The binder covers one end of its target, where a loop near the start of the chain runs into a helix. This patch is rich in acidic side chains, with a few nonpolar ones among them. A second helix, from near the end of the chain, and a short basic loop complete the site. The target is a carrier domain-containing protein from bacteria, and the binder is a nanobody, a single antibody domain that grips with three loops, CDR1 to CDR3. Every structure and every verdict on binding here is computed; nothing has been measured in a lab.

Target sequence: MSGAVDFEDVVFRAIDRVNELLPDSSALAKRADEPLAAVGSKLDSMGIVNLIVAVEEEVIRQCGAQISLADMRGNEANDPLETVGSLIDHLANTLHCT

Starting nanobody: EVQLVESGGGLVQPGGSLRLSCAASGFTFSDYPMSWVRQAPGKGLEWVSYIGSLGLTKNYADSVKGRFTISRDNSKNTLYLQMNSLRAEDTASYYCARYTEDKDSLDVWGQGTLVTVSS

Here is the predicted structure of the unmutated complex.
Amino acid sequence: MSGAVDFEDVVFRAIDRVNELLPDSSALAKRADEPLAAVGSKLDSMGIVNLIVAVEEEVIRQCGAQISLADMRGNEANDPLETVGSLIDHLANTLHCT
Amino acid sequence: EVQLVESGGGLVQPGGSLRLSCAASGFTFSDYPMSWVRQAPGKGLEWVSYIGSLGLTKNYADSVKGRFTISRDNSKNTLYLQMNSLRAEDTASYYCARYTEDKDSLDVWGQGTLVTVSS
């Protein structure tokens, strides 16, 4: 469908940018279960910050929306940054882009 | 070589069901969003459905919403279209197609599989 934002693509492009900053052995996989903030993640605290920035920039580029992932996180329920899949689902459920 | 091959078309009565398959080869299937597109005899191309690379994003044309379901199995490099409650107007050749790396157009198409809905 023309004009609909695919948040899988948003997150994949953000992952590509973060991976440019990582050693080859620490590259994030483009898989729904790939941990980001969850146990087993390849990202340190700087890596998480770089991912957040990359996602926010790509949302602006594709959607025209300015977001803060910190403002969208549920501290006691679900962390949207737990995995690649949870991040995609969170963006799709909270943003309405044309 | 990059290749898409559709199967599962045939003759079916109105109200019936068919499941189309699209086998992908020659590229990393899980990196690409996919669509089904159809062409009725003597008509232009009509977009039917879209699925994101991981299968988490799905979209449908209004004409098929609630009746058709797109899905994919990335472990088998296969795209599917489940078509239920078929109508005469669903008669068409059905193509699976892959998006470009920029994801703004379709660059690889299958040969198509013919679905005929007739009483």
């Amino acid at each position: 469908m023309s004009g609909a934002v695919d948040f899988e693509d948003v997150v994949f492009r953000a992952i590509d940018r973060v991976n440019e900053l990582l050693p080859d052995s620490s590259a994030l996989a483009k898989r729904a279960d790939e941990p980001l903030a969850a146990v087993g993640s390849k990202l340190d605290s700087m890596g998480i910050v770089n991912l957040i920035v990359a996602v926010e920039e790509e949302v602006i580029r594709q959607c025209g929306a300015q977001i803060s992932l910190a403002d969208m996180r549920g501290n006691e329920a679900n962390d949207p940054l737990e995995t690649v899949g949870s991040l995609i689902d969170h963006l799709a459920n909270t943003l309405h882009c044309t | 070589e990059v290749q898409l091959v559709e199967s599962g078309g045939g003759l079916v009565q109105p109200g019936g069901s068919l499941r189309l398959s699209c086998a992908a080869s020659g590229f990393t299937f899980s990196d690409y969003p996919m669509s089904w597109v159809r062409q009725a005899p003597g008509k232009g191309l009509e977009w039917v459905s879209y699925i994101g690379s991981l299968g988490l994003t799905k979209n449908y044309a209004d004409s098929v919403k609630g009746r058709f379901t797109i899905s994919r199995d990335n472990s088998k490099n296969t795209l599917y279209l489940q078509m239920n409650s078929l109508r005469a107007e669903d008669t068409a050749s059905y193509y699976c197609a892959r998006y470009t790396e920029d994801k703004d157009s379709l660059d690889v198409w299958g040969q198509g599989t013919l679905v005929t809905v007739s009483s």

Residues are numbered straight along each chain. In the starting model, CDR2 does most of the work. The nanobody's Y50 and T57 hydrogen-bond to the target's D6, L54 sits against E8, F12, R31 and A32, and the backbones of S53, L54, L56 and T57 all hydrogen-bond to E8. CDR3 adds K103 against D9, and framework residue W47 rests on M1. This design is the first template.

### Trial 1: P33G and K58I

The variant carrying P33G in CDR1 and K58I in CDR2 is predicted to diminish binding greatly. In the template, P33 only grazes the target's D6, and K58 has no lasting contact. The variant isn't placed reliably on the target, so its contacts can't be read. Glycine is more flexible than proline, which may loosen the loop, but the two mutations can't be separated. The template stays.

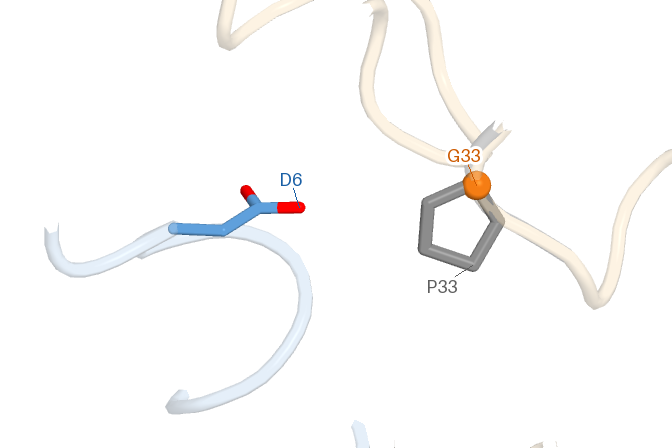
P33G laid onto the earlier design's pose, with the old side chain in gray, the new one in orange and the target's D6 in blue. In every panel, a dashed line is a polar contact in that particular model; the description keeps to bonds found in a majority of the models.

### Trial 2: D31E and L56M

With D31E in CDR1 and L56M in CDR2, predicted binding is much stronger. D31 has only a marginal contact with the target's K30, while E31 rests firmly against it. M56 keeps L56's contacts with E8 and I88 and adds G85. A likely reason is reach: both new side chains are longer, and glutamate keeps the negative charge that suits a lysine. The trial doesn't show how much each contributes. This variant becomes the template.

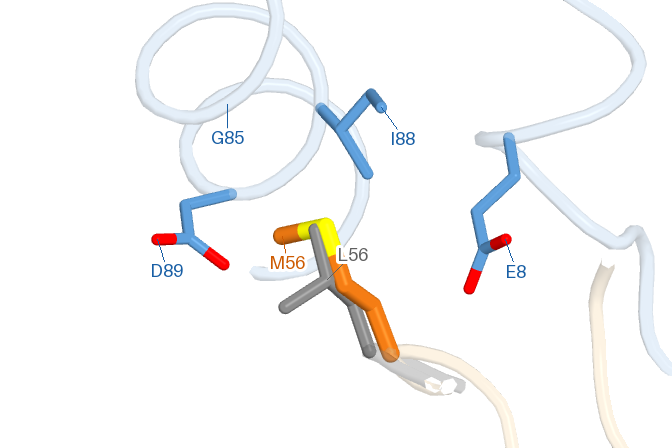
L56M beside the target's E8, G85, I88 and D89.

### Trial 3: P33G and S53Q

Pairing P33G with S53Q, in CDR2, leaves predicted binding much weaker. S53 lies against the target's F12, and its backbone hydrogen-bonds to E8. The model finds no dependable placement for the variant, so the fate of those contacts is unknown. Glutamine is larger than serine and may crowd this spot, though P33G could equally be to blame. The template is unchanged.

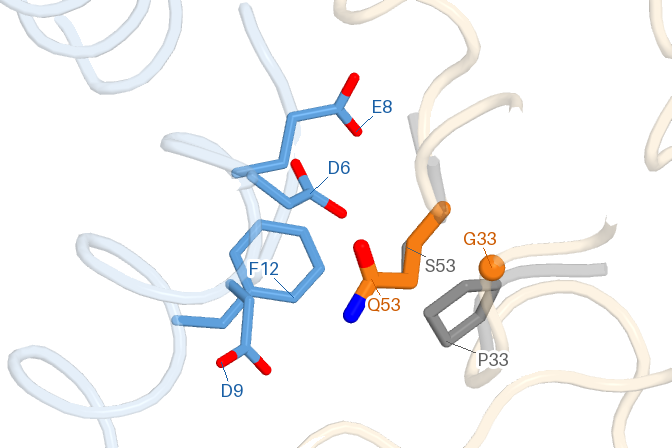
S53Q and P33G near the target's D6, E8, D9 and F12.

### Trial 4: G55M

G55M, a single mutation in CDR2, is predicted to diminish binding greatly. G55 has just a light contact with the target's E8, and the variant has no trustworthy pose to compare. Methionine puts a long side chain where there was none, so lack of room is a reasonable inference. The template stays as it was.

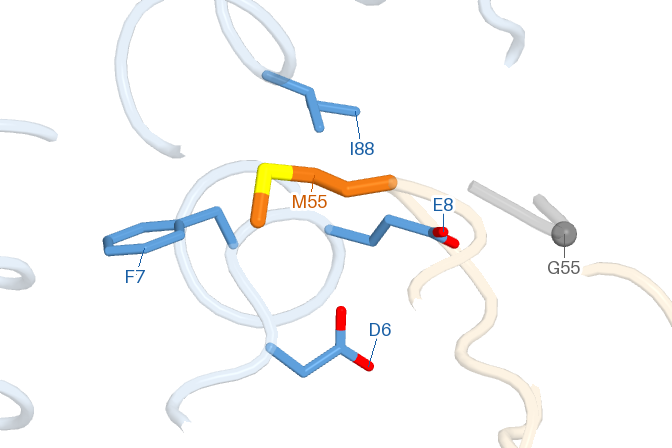
G55M laid onto the earlier design's pose, near the target's D6, F7, E8 and I88.

### Trial 5: Y50R

Y50R, also alone, makes predicted binding much weaker. Y50 hydrogen-bonds to the target's D6 and lies against it. R50 keeps contact with D6 and forms a salt bridge to it, but the neighboring T57 no longer presses on D6. On paper, arginine suits an aspartate. The result suggests that the added charge doesn't make up for the lost aromatic ring. The template keeps Y50.

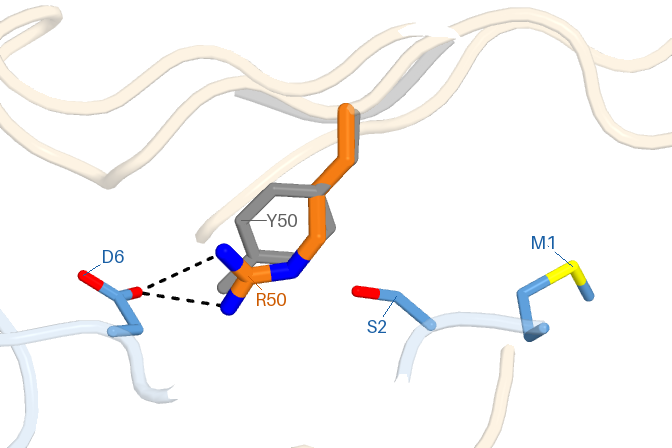
Y50R beside the target's M1, S2 and D6.

### Trial 6: M56L and K103R

M56L together with K103R, in CDR3, is predicted to diminish binding. L56 gives up the contact with the target's G85 but keeps those with E8 and I88. K103 lies against D9; R103 does too, and adds salt bridges to D6 and D9. The new charge pairs evidently don't rescue the variant, but the contacts don't reveal which mutation costs more. The template is retained.

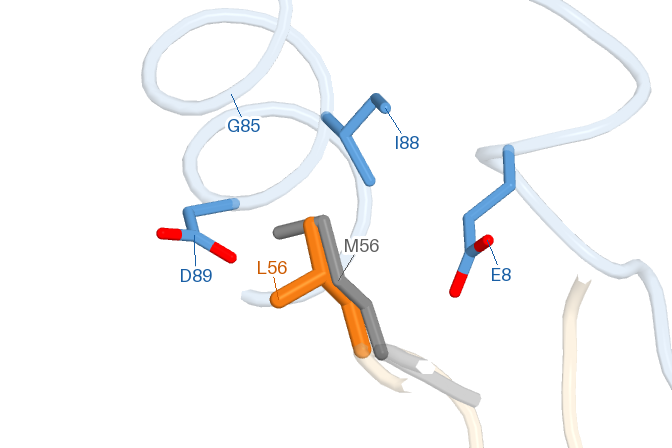
M56L beside the target's E8, G85, I88 and D89.

### Trial 7: Y99R

For Y99R, a lone CDR3 mutation, predicted binding is weaker. Both the old and the new residue make only a slight contact with the target's M1, so the listed contacts don't explain the drop. One plausible reason is that a charged arginine suits a nonpolar methionine less well than an aromatic tyrosine does. Y99 remains in the template.

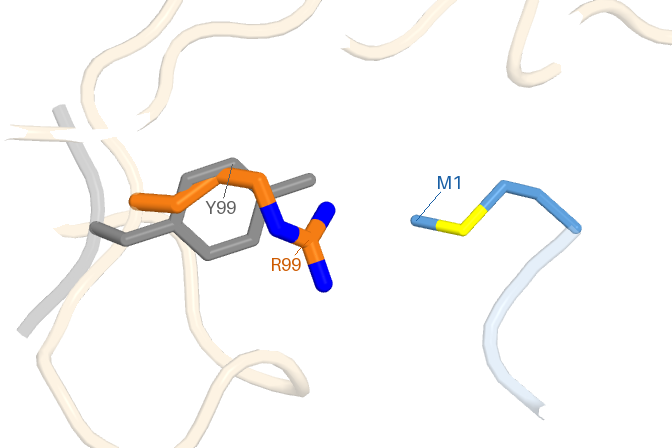
Y99R near the target's M1.

### Trial 8: G52K

The single CDR2 mutation G52K is predicted to diminish binding greatly. G52 lightly touches the target's D6 and E8, two acidic residues that might seem to invite a lysine. Yet the variant can't be positioned with any confidence. Perhaps the long side chain doesn't fit where glycine sits, whatever its charge. The template doesn't change.

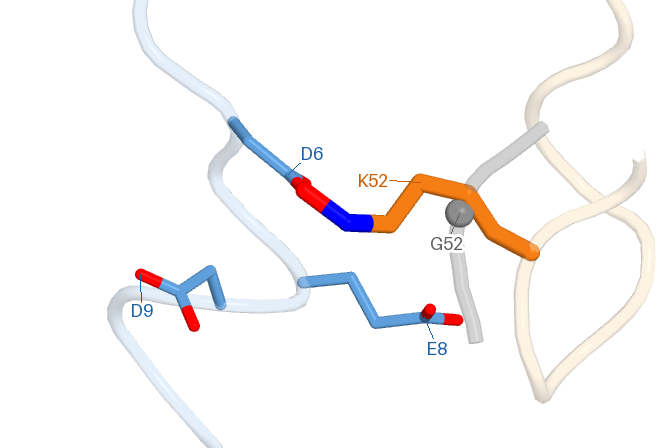
G52K near the target's D6, E8 and D9.

### Trial 9: M56L and Y99G

Combining M56L with Y99G makes predicted binding much weaker. L56 again lacks the contact with the target's G85, and G99 no longer has any steady contact. Nearby, K103 gains a hydrogen bond to the backbone of A4 but leaves D9. Glycine has no side chain to offer M1, which may be part of the loss; M56L may be another. The template carries on unaltered.

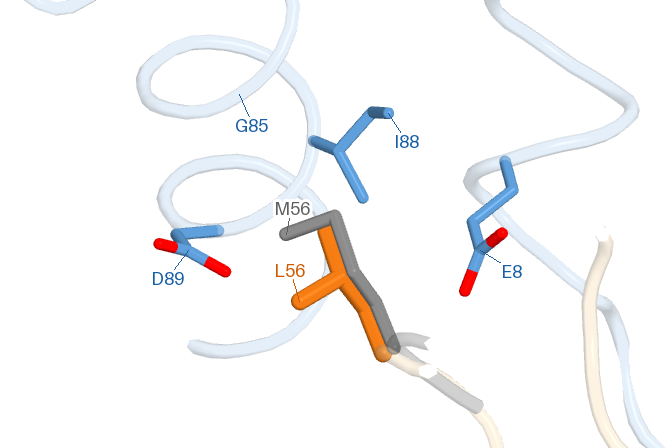
M56L in this variant, beside the target's E8, G85, I88 and D89.

### Trial 10: G52A and S53G

G52A plus S53G, side by side in CDR2, is predicted to diminish binding greatly. The template has G52 lightly touching the target's D6 and E8, and S53 against F12 with a backbone hydrogen bond to E8. The variant's pose is too uncertain to show what replaces them. These are small changes in size, but they move the flexible glycine one place along, which may disturb the loop. Neither mutation can be blamed alone. The template holds.

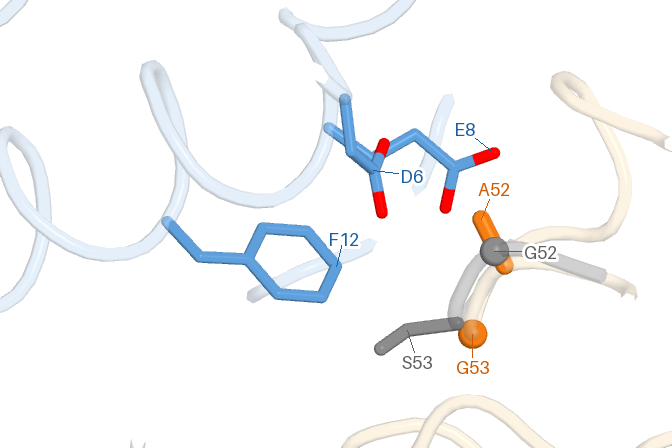
S53G and G52A near the target's D6, E8 and F12.

### Trial 11: N59F

N59F, a single mutation in CDR2, is predicted to boost binding. N59 hydrogen-bonds to the target's S2 and lies against it. F59 drops that contact and settles on M1, A4 and V5, while T57 gains a hydrogen bond to E8. The likely reason is that a nonpolar aromatic ring suits this nonpolar cluster better than a polar asparagine. The variant becomes the template.

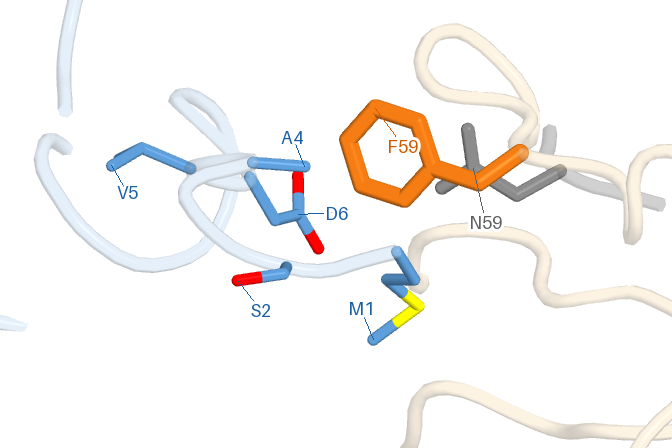
N59F beside the target's M1, S2, A4, V5 and D6.

### Trial 12: P33A and S53A

With P33A and S53A together, predicted binding is about the same. A33 loses the faint contact with the target's D6. A53 keeps both the packing on F12 and the backbone hydrogen bond to E8, which doesn't depend on serine's hydroxyl. Nearby, T57 loses its hydrogen bond to E8 while G55 gains one through its backbone. With no clear gain, the template keeps P33 and S53.

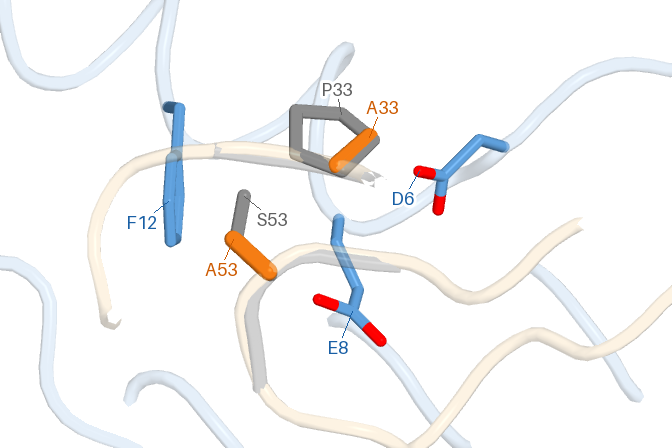
S53A and P33A near the target's D6, E8 and F12.

### Trial 13: S53A and E101Y

S53A returns, now with E101Y in CDR3, and the pair is predicted to boost binding. A53 again preserves the contacts with the target's F12 and E8. E101 only brushes R13, whereas Y101 lies against it, hydrogen-bonds to it through its backbone, and forms another hydrogen bond to D16. Tyrosine's size and its polar hydroxyl probably help here. The previous trial hints that S53A adds little, but E101Y isn't tested alone. Both mutations enter the template.

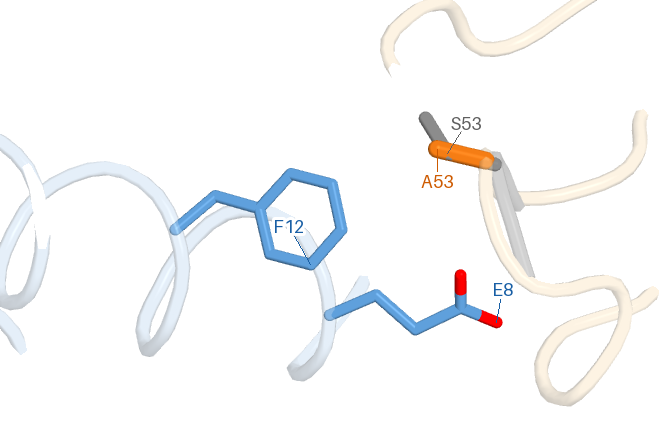
S53A beside the target's E8 and F12.

### Trial 14: T57F

T57F alone makes predicted binding much weaker. T57 hydrogen-bonds to the target's D6 and E8, lies against D6, and makes a backbone hydrogen bond to E8 as well. The variant has no reliable pose. Phenylalanine's side chain can't form hydrogen bonds like these, a probable cause beside two acidic residues. T57 stays in the template.

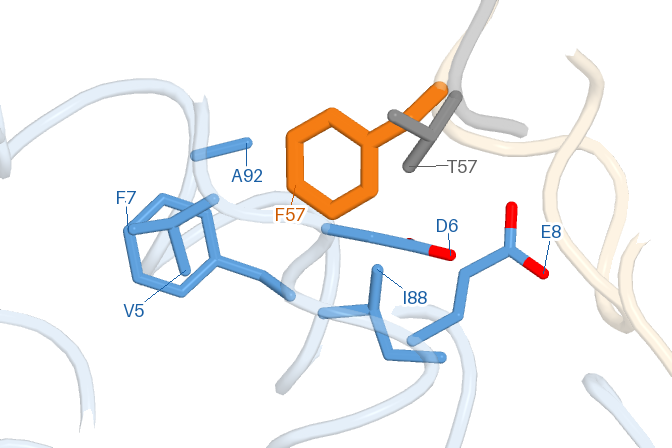
T57F laid onto the earlier design's pose, near the target's V5, D6, F7, E8, I88 and A92.

### Trial 15: Y50W and F59L

The variant with Y50W and F59L is predicted to diminish binding greatly. Y50 lies against the target's M1 and D6 and hydrogen-bonds to D6; F59 covers M1 and A4. The model can't settle on a pose for the variant. Tryptophan is bulkier than tyrosine, and leucine lacks phenylalanine's ring, so either could hurt. The template stays put.

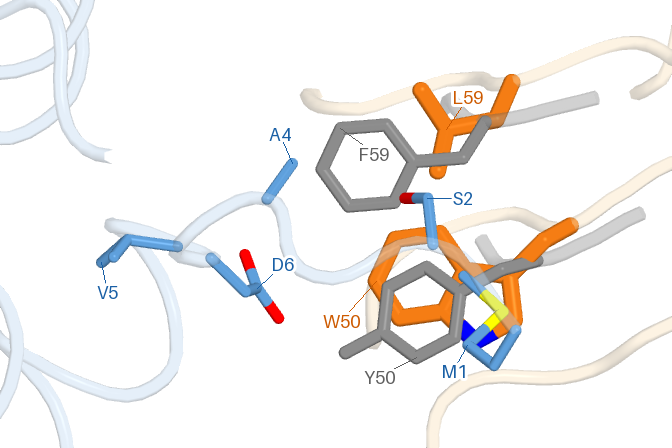
Y50W and F59L near the target's M1, S2, A4, V5 and D6.

### Trial 16: F59V and K103W

Putting F59V and K103W together leaves predicted binding much weaker. V59 gives up M1 and A4 on the target for a glancing contact with S2. W103 still lies against D9, and D102 gains a backbone hydrogen bond to R13, but Y50 comes away from M1 and T57 loses its hydrogen bond to E8. Valine is probably too small to cover the nonpolar patch, though K103W also removes a positive charge beside D9. The template is kept.

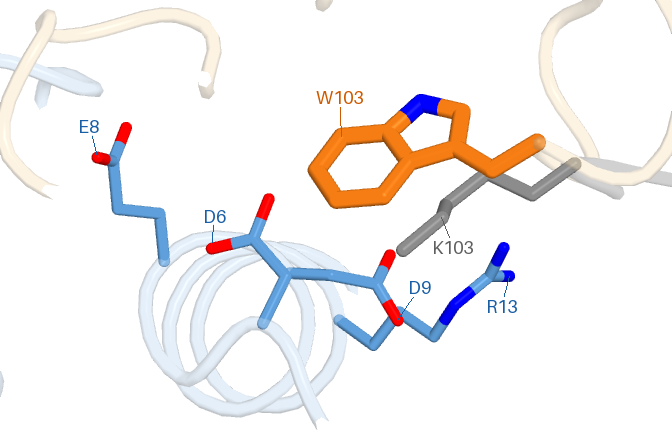
K103W beside the target's D6, E8, D9 and R13.

### Trial 17: L54I

L54I, on its own, is predicted to diminish binding greatly. I54 keeps its contacts with the target's E8, F12 and A32 but loses R31. T57 also loses its hydrogen bond to E8, while G55 gains a backbone one there and F59 reaches V5. Isoleucine is as greasy as leucine but branches differently, so shape may matter, although these modest shifts don't fully account for so large a drop. The template keeps L54.

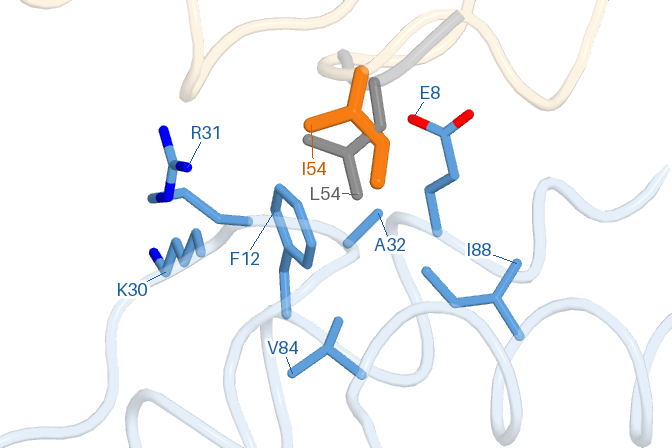
L54I near the target's E8, F12, K30, R31, A32, V84 and I88.

### The best design and what this target wants

The best design is the template from trial 13, with D31E, S53A, L56M, N59F and E101Y. Its predicted binding is much stronger than the starting nanobody's.

Final nanobody: EVQLVESGGGLVQPGGSLRLSCAASGFTFSEYPMSWVRQAPGKGLEWVSYIGALGMTKFYADSVKGRFTISRDNSKNTLYLQMNSLRAEDTASYYCARYTYDKDSLDVWGQGTLVTVSS

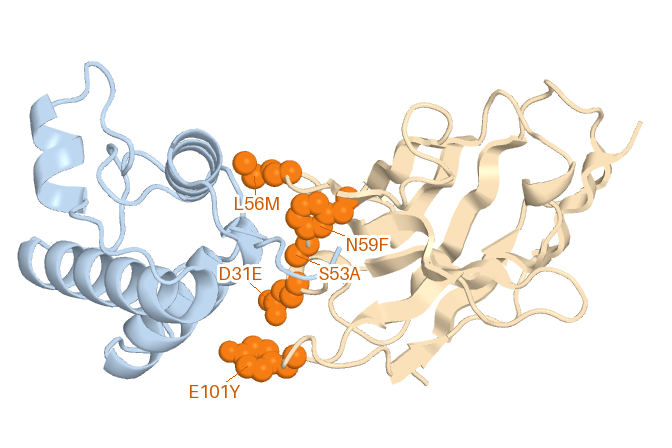
The whole final complex, with the target in pale blue, the binder in pale orange and the side chains that differ from the start as orange spheres.

CDR2 carries this interface. The predictions favor a tyrosine at 50 and a threonine at 57, both hydrogen-bonding to the target's acidic residues. Position 54 wants leucine; even isoleucine fares much worse. At 59 an aromatic phenylalanine suits the nonpolar patch of M1 and A4, and the smaller leucine and valine appear only in losing pairs. Methionine at 56 looks preferable to leucine, though it was always tested alongside another mutation.

Position 53 tolerates alanine, since its hydrogen bond to E8 comes from the backbone. Glycines 52 and 55 are best left alone: a long side chain at either spoils the prediction, and even alanine at 52 fails, though in company with S53G. P33G also appears only in losing pairs, while P33A does no evident harm.

Around the edges, the predictions favor glutamate at 31, facing K30, and tyrosine at 101, reaching R13 and D16, with the caveat that each arrived with a partner. Tyrosine at 99 beats arginine, and lysine at 103 is the safer choice beside D9. The broader caution is that an acidic surface doesn't reward every added positive charge: Y50R, G52K and Y99R all lose ground. Here, the predictions favor side chains that fit their place and keep the CDR2 contacts intact.